The target is a PilZ domain-containing protein from unclassified Candidatus Omnitrophota.

Target sequence: MGWSGFDQRSFPRVQAKCDIRILQSAGGIIRTKTENLGAGGVRVILEQELEKLSRVHLRVTLPGSSTSFHCDGRIVWTVRSTEPRLHQVAYDTGIEFLNLRPEDKDAILTFTENQTH

Starting binder sequence: MKKKKKYELSFAVGGQTYTVPVTGKTAKEVLQMVRKLAKKDGTFEAAMDQMQDAFDEIIEEDEQ

Predicted starting complex, target first:
Amino acid sequence: MGWSGFDQRSFPRVQAKCDIRILQSAGGIIRTKTENLGAGGVRVILEQELEKLSRVHLRVTLPGSSTSFHCDGRIVWTVRSTEPRLHQVAYDTGIEFLNLRPEDKDAILTFTENQTH
Amino acid sequence: MKKKKKYELSFAVGGQTYTVPVTGKTAKEVLQMVRKLAKKDGTFEAAMDQMQDAFDEIIEEDEQ
Repeated sequence: MGWSGFDQRSFPRVQAKCDIRILQSAGGIIRTKTENLGAGGVRVILEQELEKLSRVHLRVTLPGSSTSFHCDGRIVWTVRSTEPRLHQVAYDTGIEFLNLRPEDKDAILTFTENQTH
Repeated sequence: MKKKKKYELSFAVGGQTYTVPVTGKTAKEVLQMVRKLAKKDGTFEAAMDQMQDAFDEIIEEDEQ
């Protein structure tokens, strides 16, 4: 079944505002917070559009963790929202993790389980 | 007076990038179409969960 009545996510997700750094291949660095996080990737709202299928390097800090994890990511979707009267543009951006280490995946899963309460 | 944001989805499937306008009325159909394409090509299953959250917010905003 499609999307509307069907919640079979591969991994739990939380609306966690995690600090994230997105390092672009051209050398630019974006520092922001995630809108949600799961073991498969992150959702961030940016002030710029990142090229679809481009690769980035991600550093994510889970709240309550003394260390960050890092992995490559790939831009897979963007929803551009435009507020016509305010000239505001935002880019809701989905980034999938590439080759996430098993220990980092476990840390995300543990974090998301602790946030569901 | 206009209260609604305009939304435009861009996504990649099979090495191709697609751009589709999205409204609160079309969000469910658009997401269903994208999920079908992604499964057919086997490209980005994990990212679909994130997209659903974003589309849920578009629907909720449109209901105002």

Nothing here comes from a binding experiment: every structure and every outcome is a prediction.

The first design swaps the binder's Glu45 to Met and Phe55 to Met. Glu45, in a loop, only grazes target Ser10, and Phe55, in helix 2, only grazes target Val79. The design is predicted to bind more tightly than the starting binder and becomes the incumbent. Met45 makes no lasting target contact, and Met55 still just brushes Val79. Elsewhere, binder Asp49 gains a backbone hydrogen bond to target Arg13, while binder Gln50 loses touch with target Val42. The new side chains' contacts do not explain the gain.

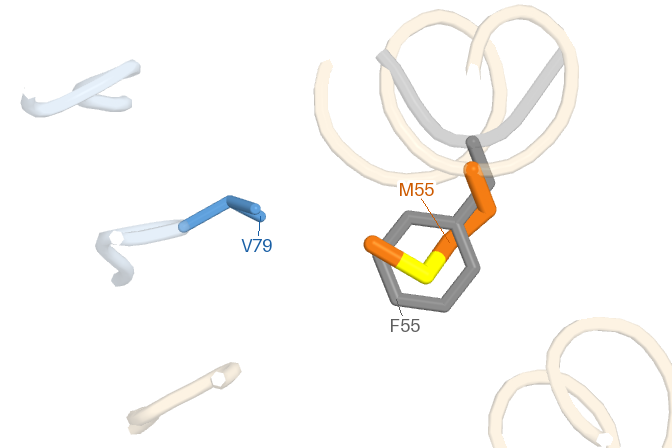
Phe55 to Met beside target Val79, with the old side chain gray, the new one orange and target residues blue. Only one of the repeated predictions is pictured each time, with dashes for its possible hydrogen bonds; only those that persist from model to model count as bonds in the text.

Next come Lys6 to Arg and Ser10 to Thr, in the binder's first strand. Their backbones hydrogen-bond to target Thr82 and Thr78 respectively, and Ser10 also touches and hydrogen-bonds to target Lys52. The score is essentially unchanged, so the incumbent stays. Thr10 loses the hydrogen bond to Lys52, but both backbone links survive. Strands pair through main-chain atoms, which probably explains the tolerance for similar side chains.

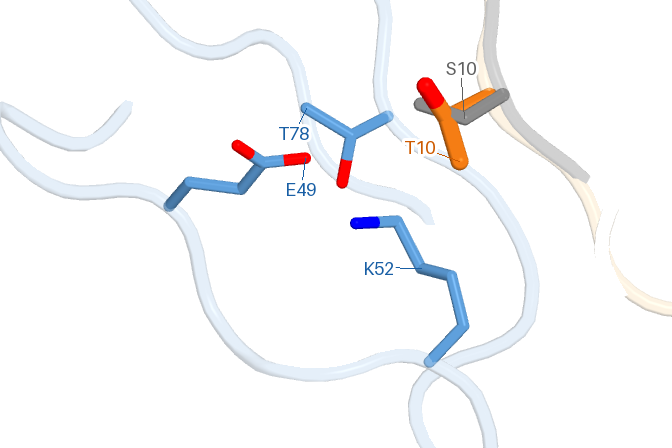
Ser10 to Thr, with target Glu49, Lys52 and Thr78.

Design 3 swaps Ala46 to Ile and Ala47 to Phe, where a binder loop enters helix 2. Ala46 lightly brushes target Gly40 and Glu96, and Ala47 makes a backbone hydrogen bond to target Trp77. Binding is predicted to be weaker than the incumbent's. Ile46 rests on Gly40, and Phe47 spreads across the target's Gly40, Gly41, Val76, Trp77, Ile95 and Glu96. However, the hydrogen bond disappears, and binder Gln50 leaves target Arg43. The added bulk may keep the helix from seating closely.

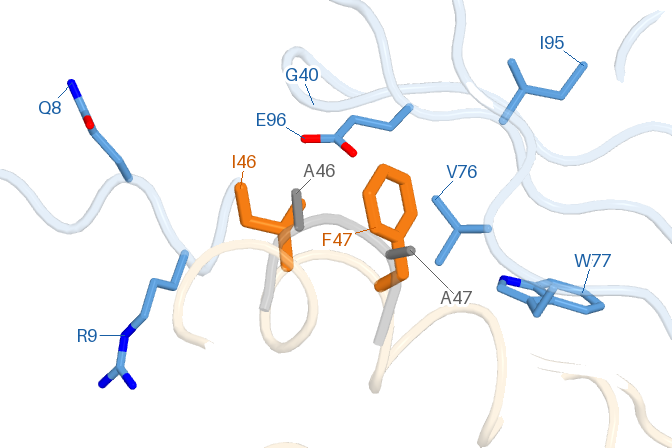
Ala46 to Ile and Ala47 to Phe, near target Gly40, Val76, Trp77, Ile95 and Glu96.

Design 4 combines Ala46 to Leu, beside target Gly40, with Ala54 to Asn, where helix 2 lies against target Trp77. It is far inferior by the score. Leu46 contacts Gly40, while Asn54 touches the target's Trp77, Val79 and Asp92 and hydrogen-bonds to the last. Binder Thr17 loses target Lys52, and binder Asp49 loses its backbone bond to target Arg13. Crowding at either site, or the cost of burying a polar amide, could outweigh the new hydrogen bond.

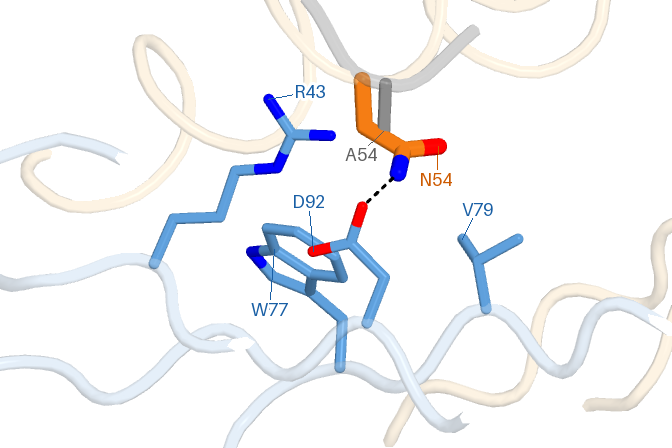
Ala54 to Asn, with target Arg43, Trp77, Val79 and Asp92.

The swaps in design 5 are Ala47 to Ser and Glu57 to Tyr. Ala47 has its backbone bond to target Trp77, and Glu57, further along helix 2, forms a salt bridge with target Arg43 while sitting near the like-charged target Asp92. The design scores level with the incumbent and is set aside. Ser47 hydrogen-bonds to Trp77 and target Glu96, while Tyr57 finds no stable partner. Giving up an attraction and a repulsion together may cost little, or the serine may compensate.

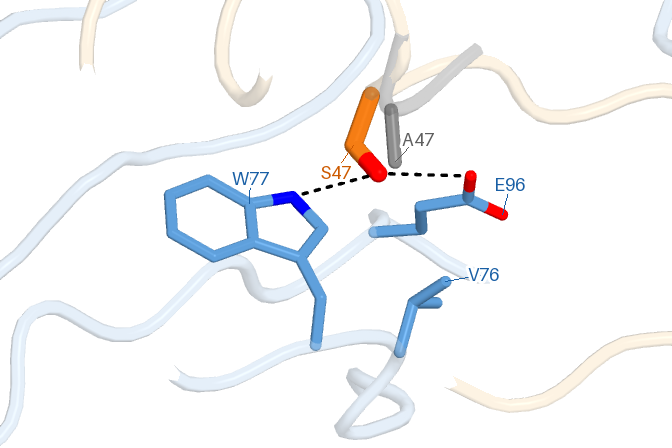
Ala47 to Ser, with target Val76, Trp77 and Glu96.

Design 6 changes Tyr7 to Ile and Glu8 to Asp in the binder's first strand. Tyr7 lies across target Val79 and Ser81, and Glu8 holds target Arg80 through both a backbone hydrogen bond and a salt bridge. The pair is predicted to bind more weakly. Asp8 preserves both interactions, but Ile7 only skims the target from Val79 to Ser81. Losing the ring's broad coverage may contribute, although the shorter acid cannot be cleared of blame.

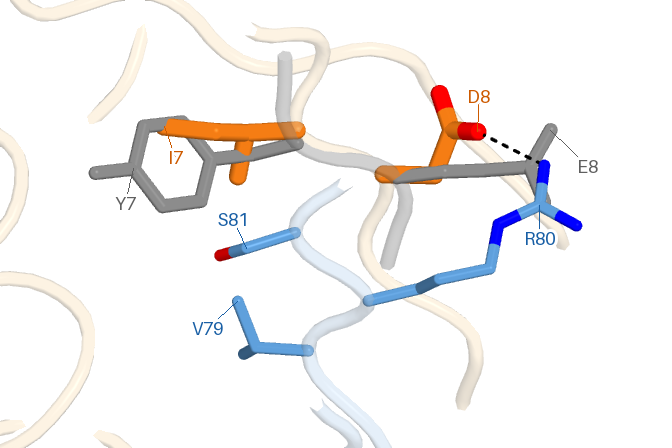
Tyr7 to Ile and Glu8 to Asp, along target Val79, Arg80 and Ser81.

In design 7, binder Tyr7, over target Val79 and Ser81, goes to Arg, and Met45, a loop residue with no regular target contact, goes to Gln. By the score, the result is inferior to the incumbent. Arg7 keeps Ser81 but loses Val79, and Gln45 remains unengaged. Binder Asp49 trades its bond to target Arg13 for hydrogen bonds to the backbone of target Ser10 and Phe11. The cost could come from position 7 or from an indirect effect of the loop.

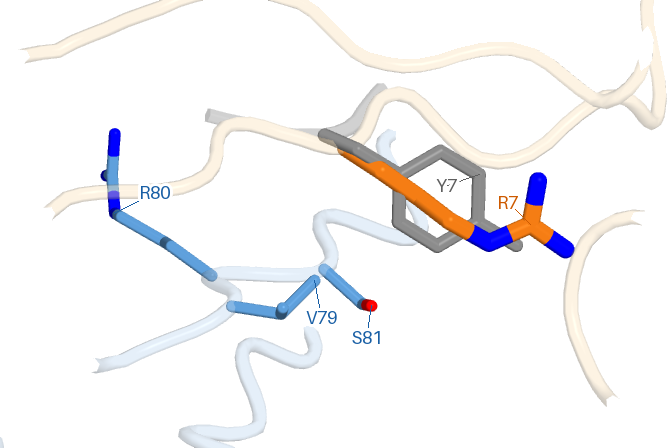
Tyr7 to Arg, along target Val79, Arg80 and Ser81.

Design 8 swaps Leu9 to Thr and Met51 to Thr. Leu9, on the binder's first strand, touches target Val79, and Met51, on helix 2, touches target Trp77. Predicted binding is much weaker. No reliable bound arrangement emerges, so there are no new contacts to read. Both swaps replace a sizeable hydrophobic side chain with a shorter, more polar one, which plausibly undermines the cover over these target residues or the binder's own core.

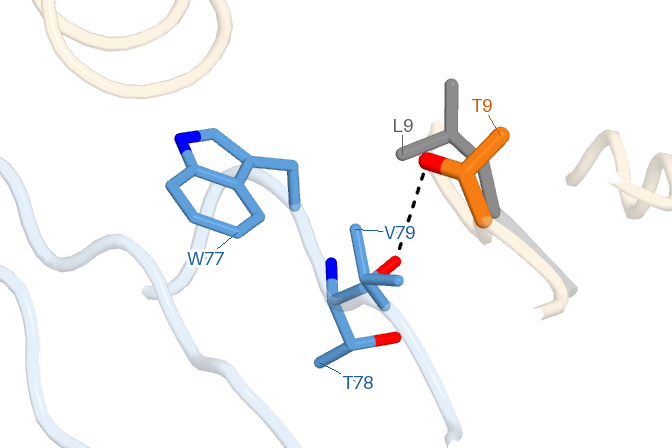
Leu9 to Thr, with target Trp77, Thr78 and Val79.

Lys5 to Met and Ala47 to Val make up design 9. Lys5, in the binder's opening loop, leans on target Glu83, and Ala47 is backbone-bonded to target Trp77. Predicted binding hardly moves, and neither swap is kept. Met5 reaches the target's Ser81, Thr82 and Glu83. Val47 loses the hydrogen bond but nestles against the target's Val76, Trp77 and Glu96. That bond therefore seems dispensable, and position 47 appears to have room for modest growth.

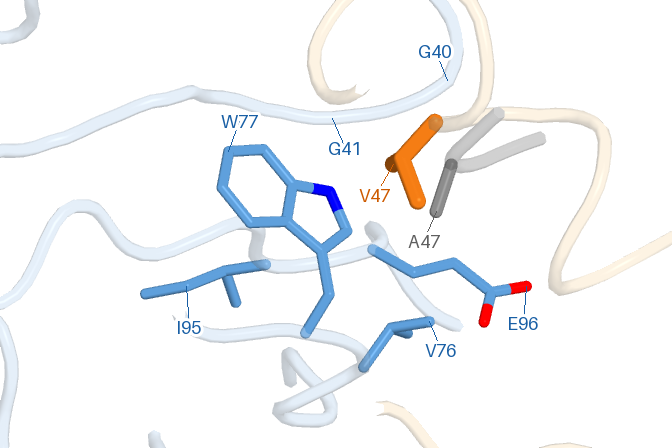
Ala47 to Val, near target Gly40, Val76, Trp77, Ile95 and Glu96.

Design 10 pairs Ser10 to Asp with Asp49 to Pro. Binder Ser10 contacts target Lys52 and pairs with Thr78, while Asp49, early in helix 2, engages target Arg13 through a salt bridge and a backbone hydrogen bond. The score is about the same, leaving the incumbent in place. Asp10 gains a salt bridge to Lys52 but approaches the negative target Glu49. Pro49 gives up the polar links and rests against target Phe11 and Arg13. These gains and losses may roughly cancel.

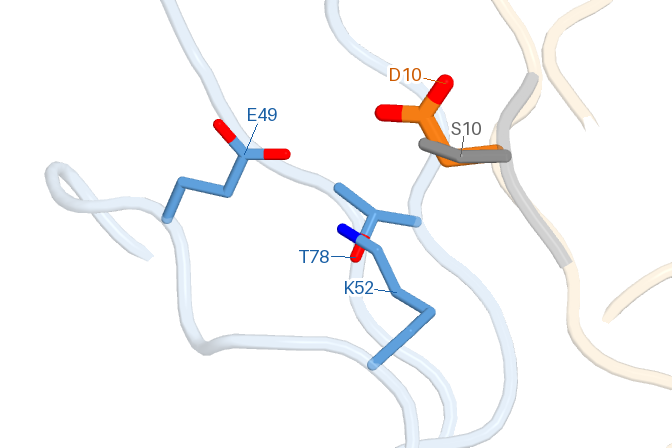
Ser10 to Asp, with target Glu49, Lys52 and Thr78.

Design 11 swaps Lys6 to Arg and Gln50 to Leu. Binder Lys6 pairs with target Thr82, while Gln50, in helix 2, hydrogen-bonds to the backbone of target Gly41 and touches target Arg43. This design is superior by the score and takes over as the incumbent. Arg6 keeps the same backbone bond. Leu50 settles among the target's Arg13, Asn36, Gly41, Val42 and Arg43, and binder Ala47, Asp53 and Ala54 pick up packing contacts too.

Leucine is the likelier contributor, since Arg6 brought no gain in design 2, although neither swap is tested alone. Arginines have nonpolar stems beneath their charged tips, so this polar-looking site may reward a snug hydrophobic fit more than a hydrogen bond.

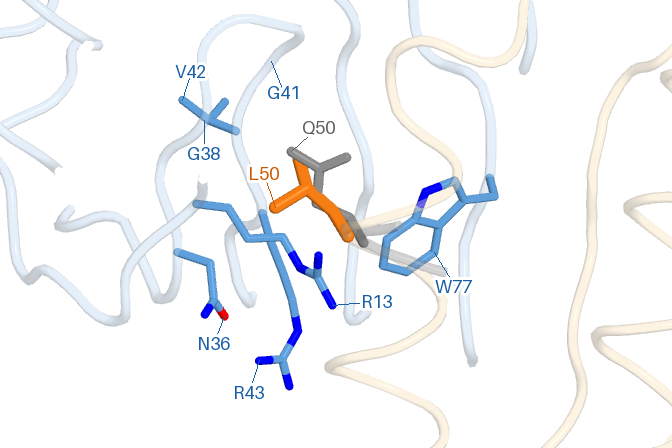
Gln50 to Leu, among target Arg13, Asn36, Gly41, Val42 and Arg43.

Design 12 changes Glu8 to Ser and Leu9 to Tyr. Glu8 pairs with the backbone of target Arg80, and Leu9 rests on target Val79. The design is predicted to bind far more weakly than the new incumbent, and the model cannot place it on the target with any certainty. Leu9 was also replaced in design 8, suggesting that both its size and its hydrophobicity matter, though each time a second swap could be responsible.

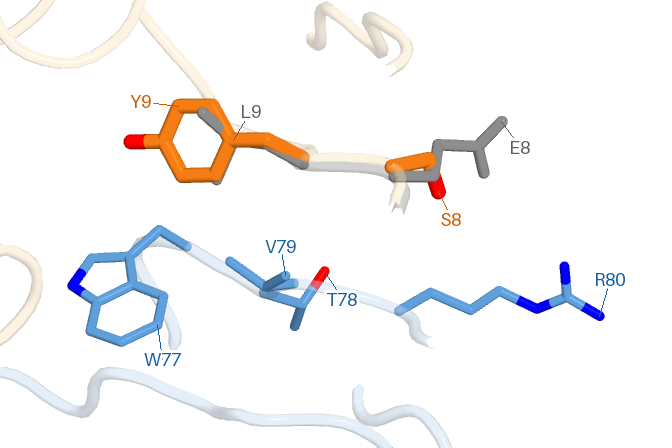
Glu8 to Ser and Leu9 to Tyr, along target Trp77, Thr78, Val79 and Arg80.

In design 13, Arg6 goes to Ile and Gln52 to Glu. Binder Arg6 is backbone-paired with target Thr82, and Gln52, in helix 2, is at the fringe of target Arg13. The score shows no real difference, so the incumbent holds. Ile6 keeps the pairing and adds contact with target Pro84, while Glu52 forms a salt bridge with Arg13. A salt bridge at the rim may add little because water competes for both charges.

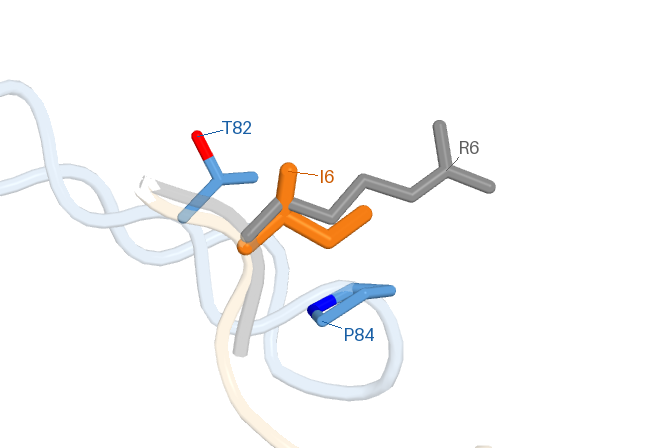
Arg6 to Ile, with target Thr82 and Pro84.

Design 14 combines Arg6 to Ile, opposite target Thr82, with Lys4 to Arg, where the binder's loop skims target Thr82 and Pro84. It ties with the incumbent and is not adopted. Ile6 again reaches Pro84, which Arg4 only grazes. This end of the binder is probably too peripheral for such small changes to count.

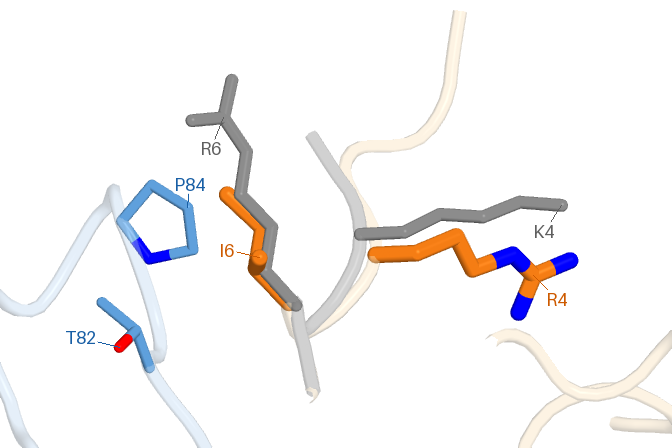
Lys4 to Arg and Arg6 to Ile, with target Thr82 and Pro84.

Design 15 takes Lys5, which leans on target Glu83, to Arg, and Arg6, paired with target Thr82, to Ile. Predicted binding is much as before, and the incumbent remains. Arg5 adds a hydrogen bond to target Ser81, contact with Thr82 and a salt bridge to Glu83, and Ile6 touches target Pro84. Pinning down a flexible side chain may cost about as much as these contacts return.

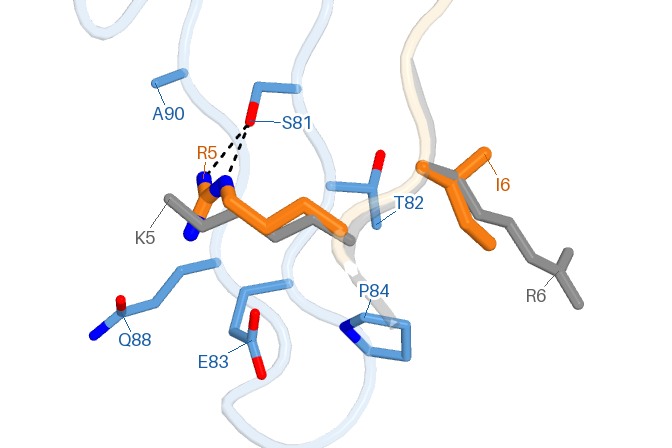
Lys5 to Arg and Arg6 to Ile, near target Ser81, Thr82, Glu83 and Pro84.

Design 16 swaps Thr17 to Leu and Asp49 to Tyr. Thr17, on the binder's second strand, just reaches target Lys52, while Asp49 touches target Arg13 and makes a backbone hydrogen bond to it. The design is on a par with the incumbent and does not replace it. Leu17 meets Lys52 more fully. Tyr49 contacts the target's Phe6, Phe11 and Arg13 and hydrogen-bonds to the backbone of Gly40. With proline also tolerated, position 49 looks permissive.

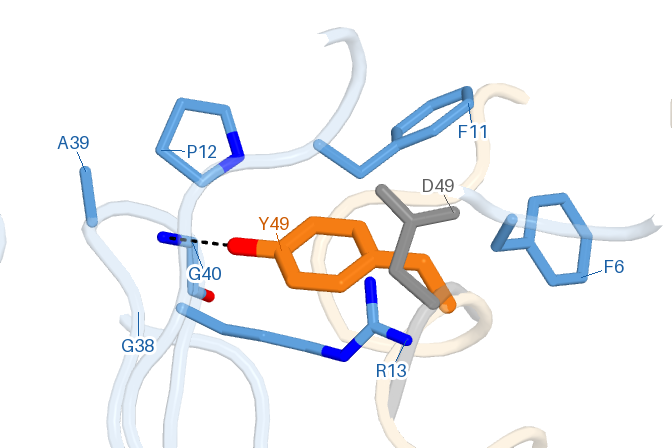
Asp49 to Tyr, near target Phe6, Phe11, Arg13 and Gly40.

Design 17 brings together Tyr7 to Arg and Ser10 to Thr. Binder Tyr7 covers target Val79 and Ser81, and Ser10 touches target Lys52 while pairing with Thr78. The score stays about even, and the incumbent stands. Arg7 again loses Val79, Thr10 keeps the serine's contacts, and binder Leu9 gains target Trp77. Tyr7 is thus replaceable in this setting, so the decline in design 7 may owe something to Gln45 or to the earlier background.

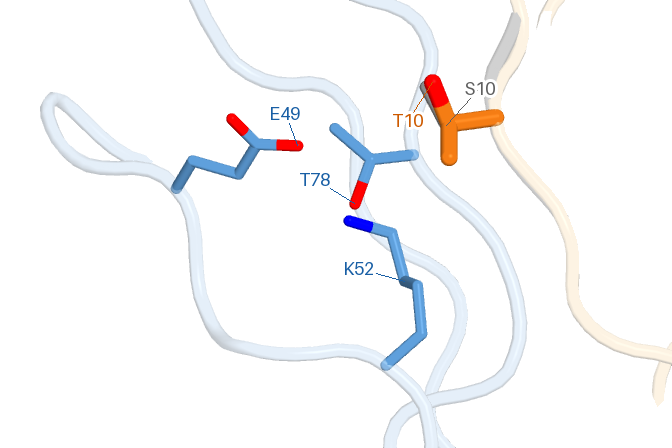
Ser10 to Thr, with target Glu49, Lys52 and Thr78.

Design 18 changes Tyr7 to Met and Ile58 to Met. Tyr7 spans target Val79 and Ser81, and Ile58, in helix 2, has only a glancing contact with Val79. The design is far inferior by the score. Met7 retains only Ser81, Met58 moves against Val79, and binder Asp53 loses its hold on target Asn36. Since Arg7 gave up Val79 without penalty in design 17, a shift of the helix caused by Met58 is a plausible, though untested, explanation.

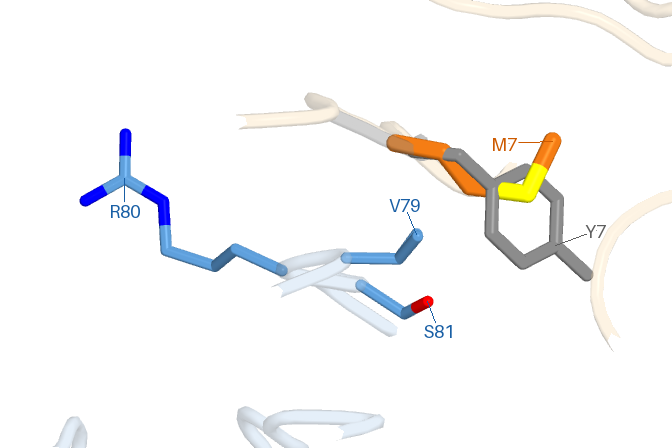
Tyr7 to Met, along target Val79, Arg80 and Ser81.

The best overall is design 11, which is predicted to bind more tightly than the starting binder, with a confidently modelled interface. It carries Glu45 to Met, Phe55 to Met, Lys6 to Arg and Gln50 to Leu.

Final binder sequence: MKKKKRYELSFAVGGQTYTVPVTGKTAKEVLQMVRKLAKKDGTFMAAMDLMQDAMDEIIEEDEQ

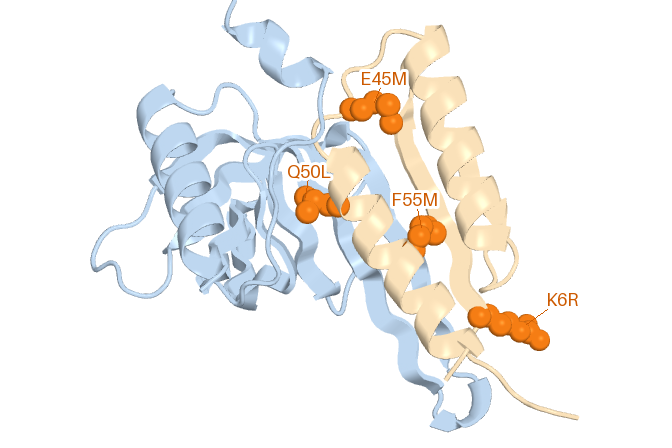
The whole final complex, with the target pale blue, the binder pale orange and side chains that differ from the start as orange spheres.

The predictions favor a binder that lays a strand alongside the target's, with the backbones of binder positions 6, 8, 10 and 12 bonded to target Thr82, Arg80, Thr78 and Val76. They favor hydrophobic cover for target Val79 and Trp77, supplied by binder Leu9, Phe11 and Met51. Tyrosine is the safest choice at position 7, though arginine can serve. On the helix, the preferred pattern is leucine at 50, between target Arg13 and Arg43, with small side chains at 46, 47 and 54 and Asp53 bonded to target Asn36.

Binder positions 4 to 6, 10, 17, 49 and 52 tolerate the changes tried, but extra contacts there bring no predicted gain. The swaps to avoid, all judged in pairs, are bulky residues at 46 or 47, asparagine at 54, threonine or tyrosine at 9, serine at 8, threonine at 51, and methionine at 7 and 58 together. Overall, the predictions favor a close fit around the target's central strand over more contacts at the edges.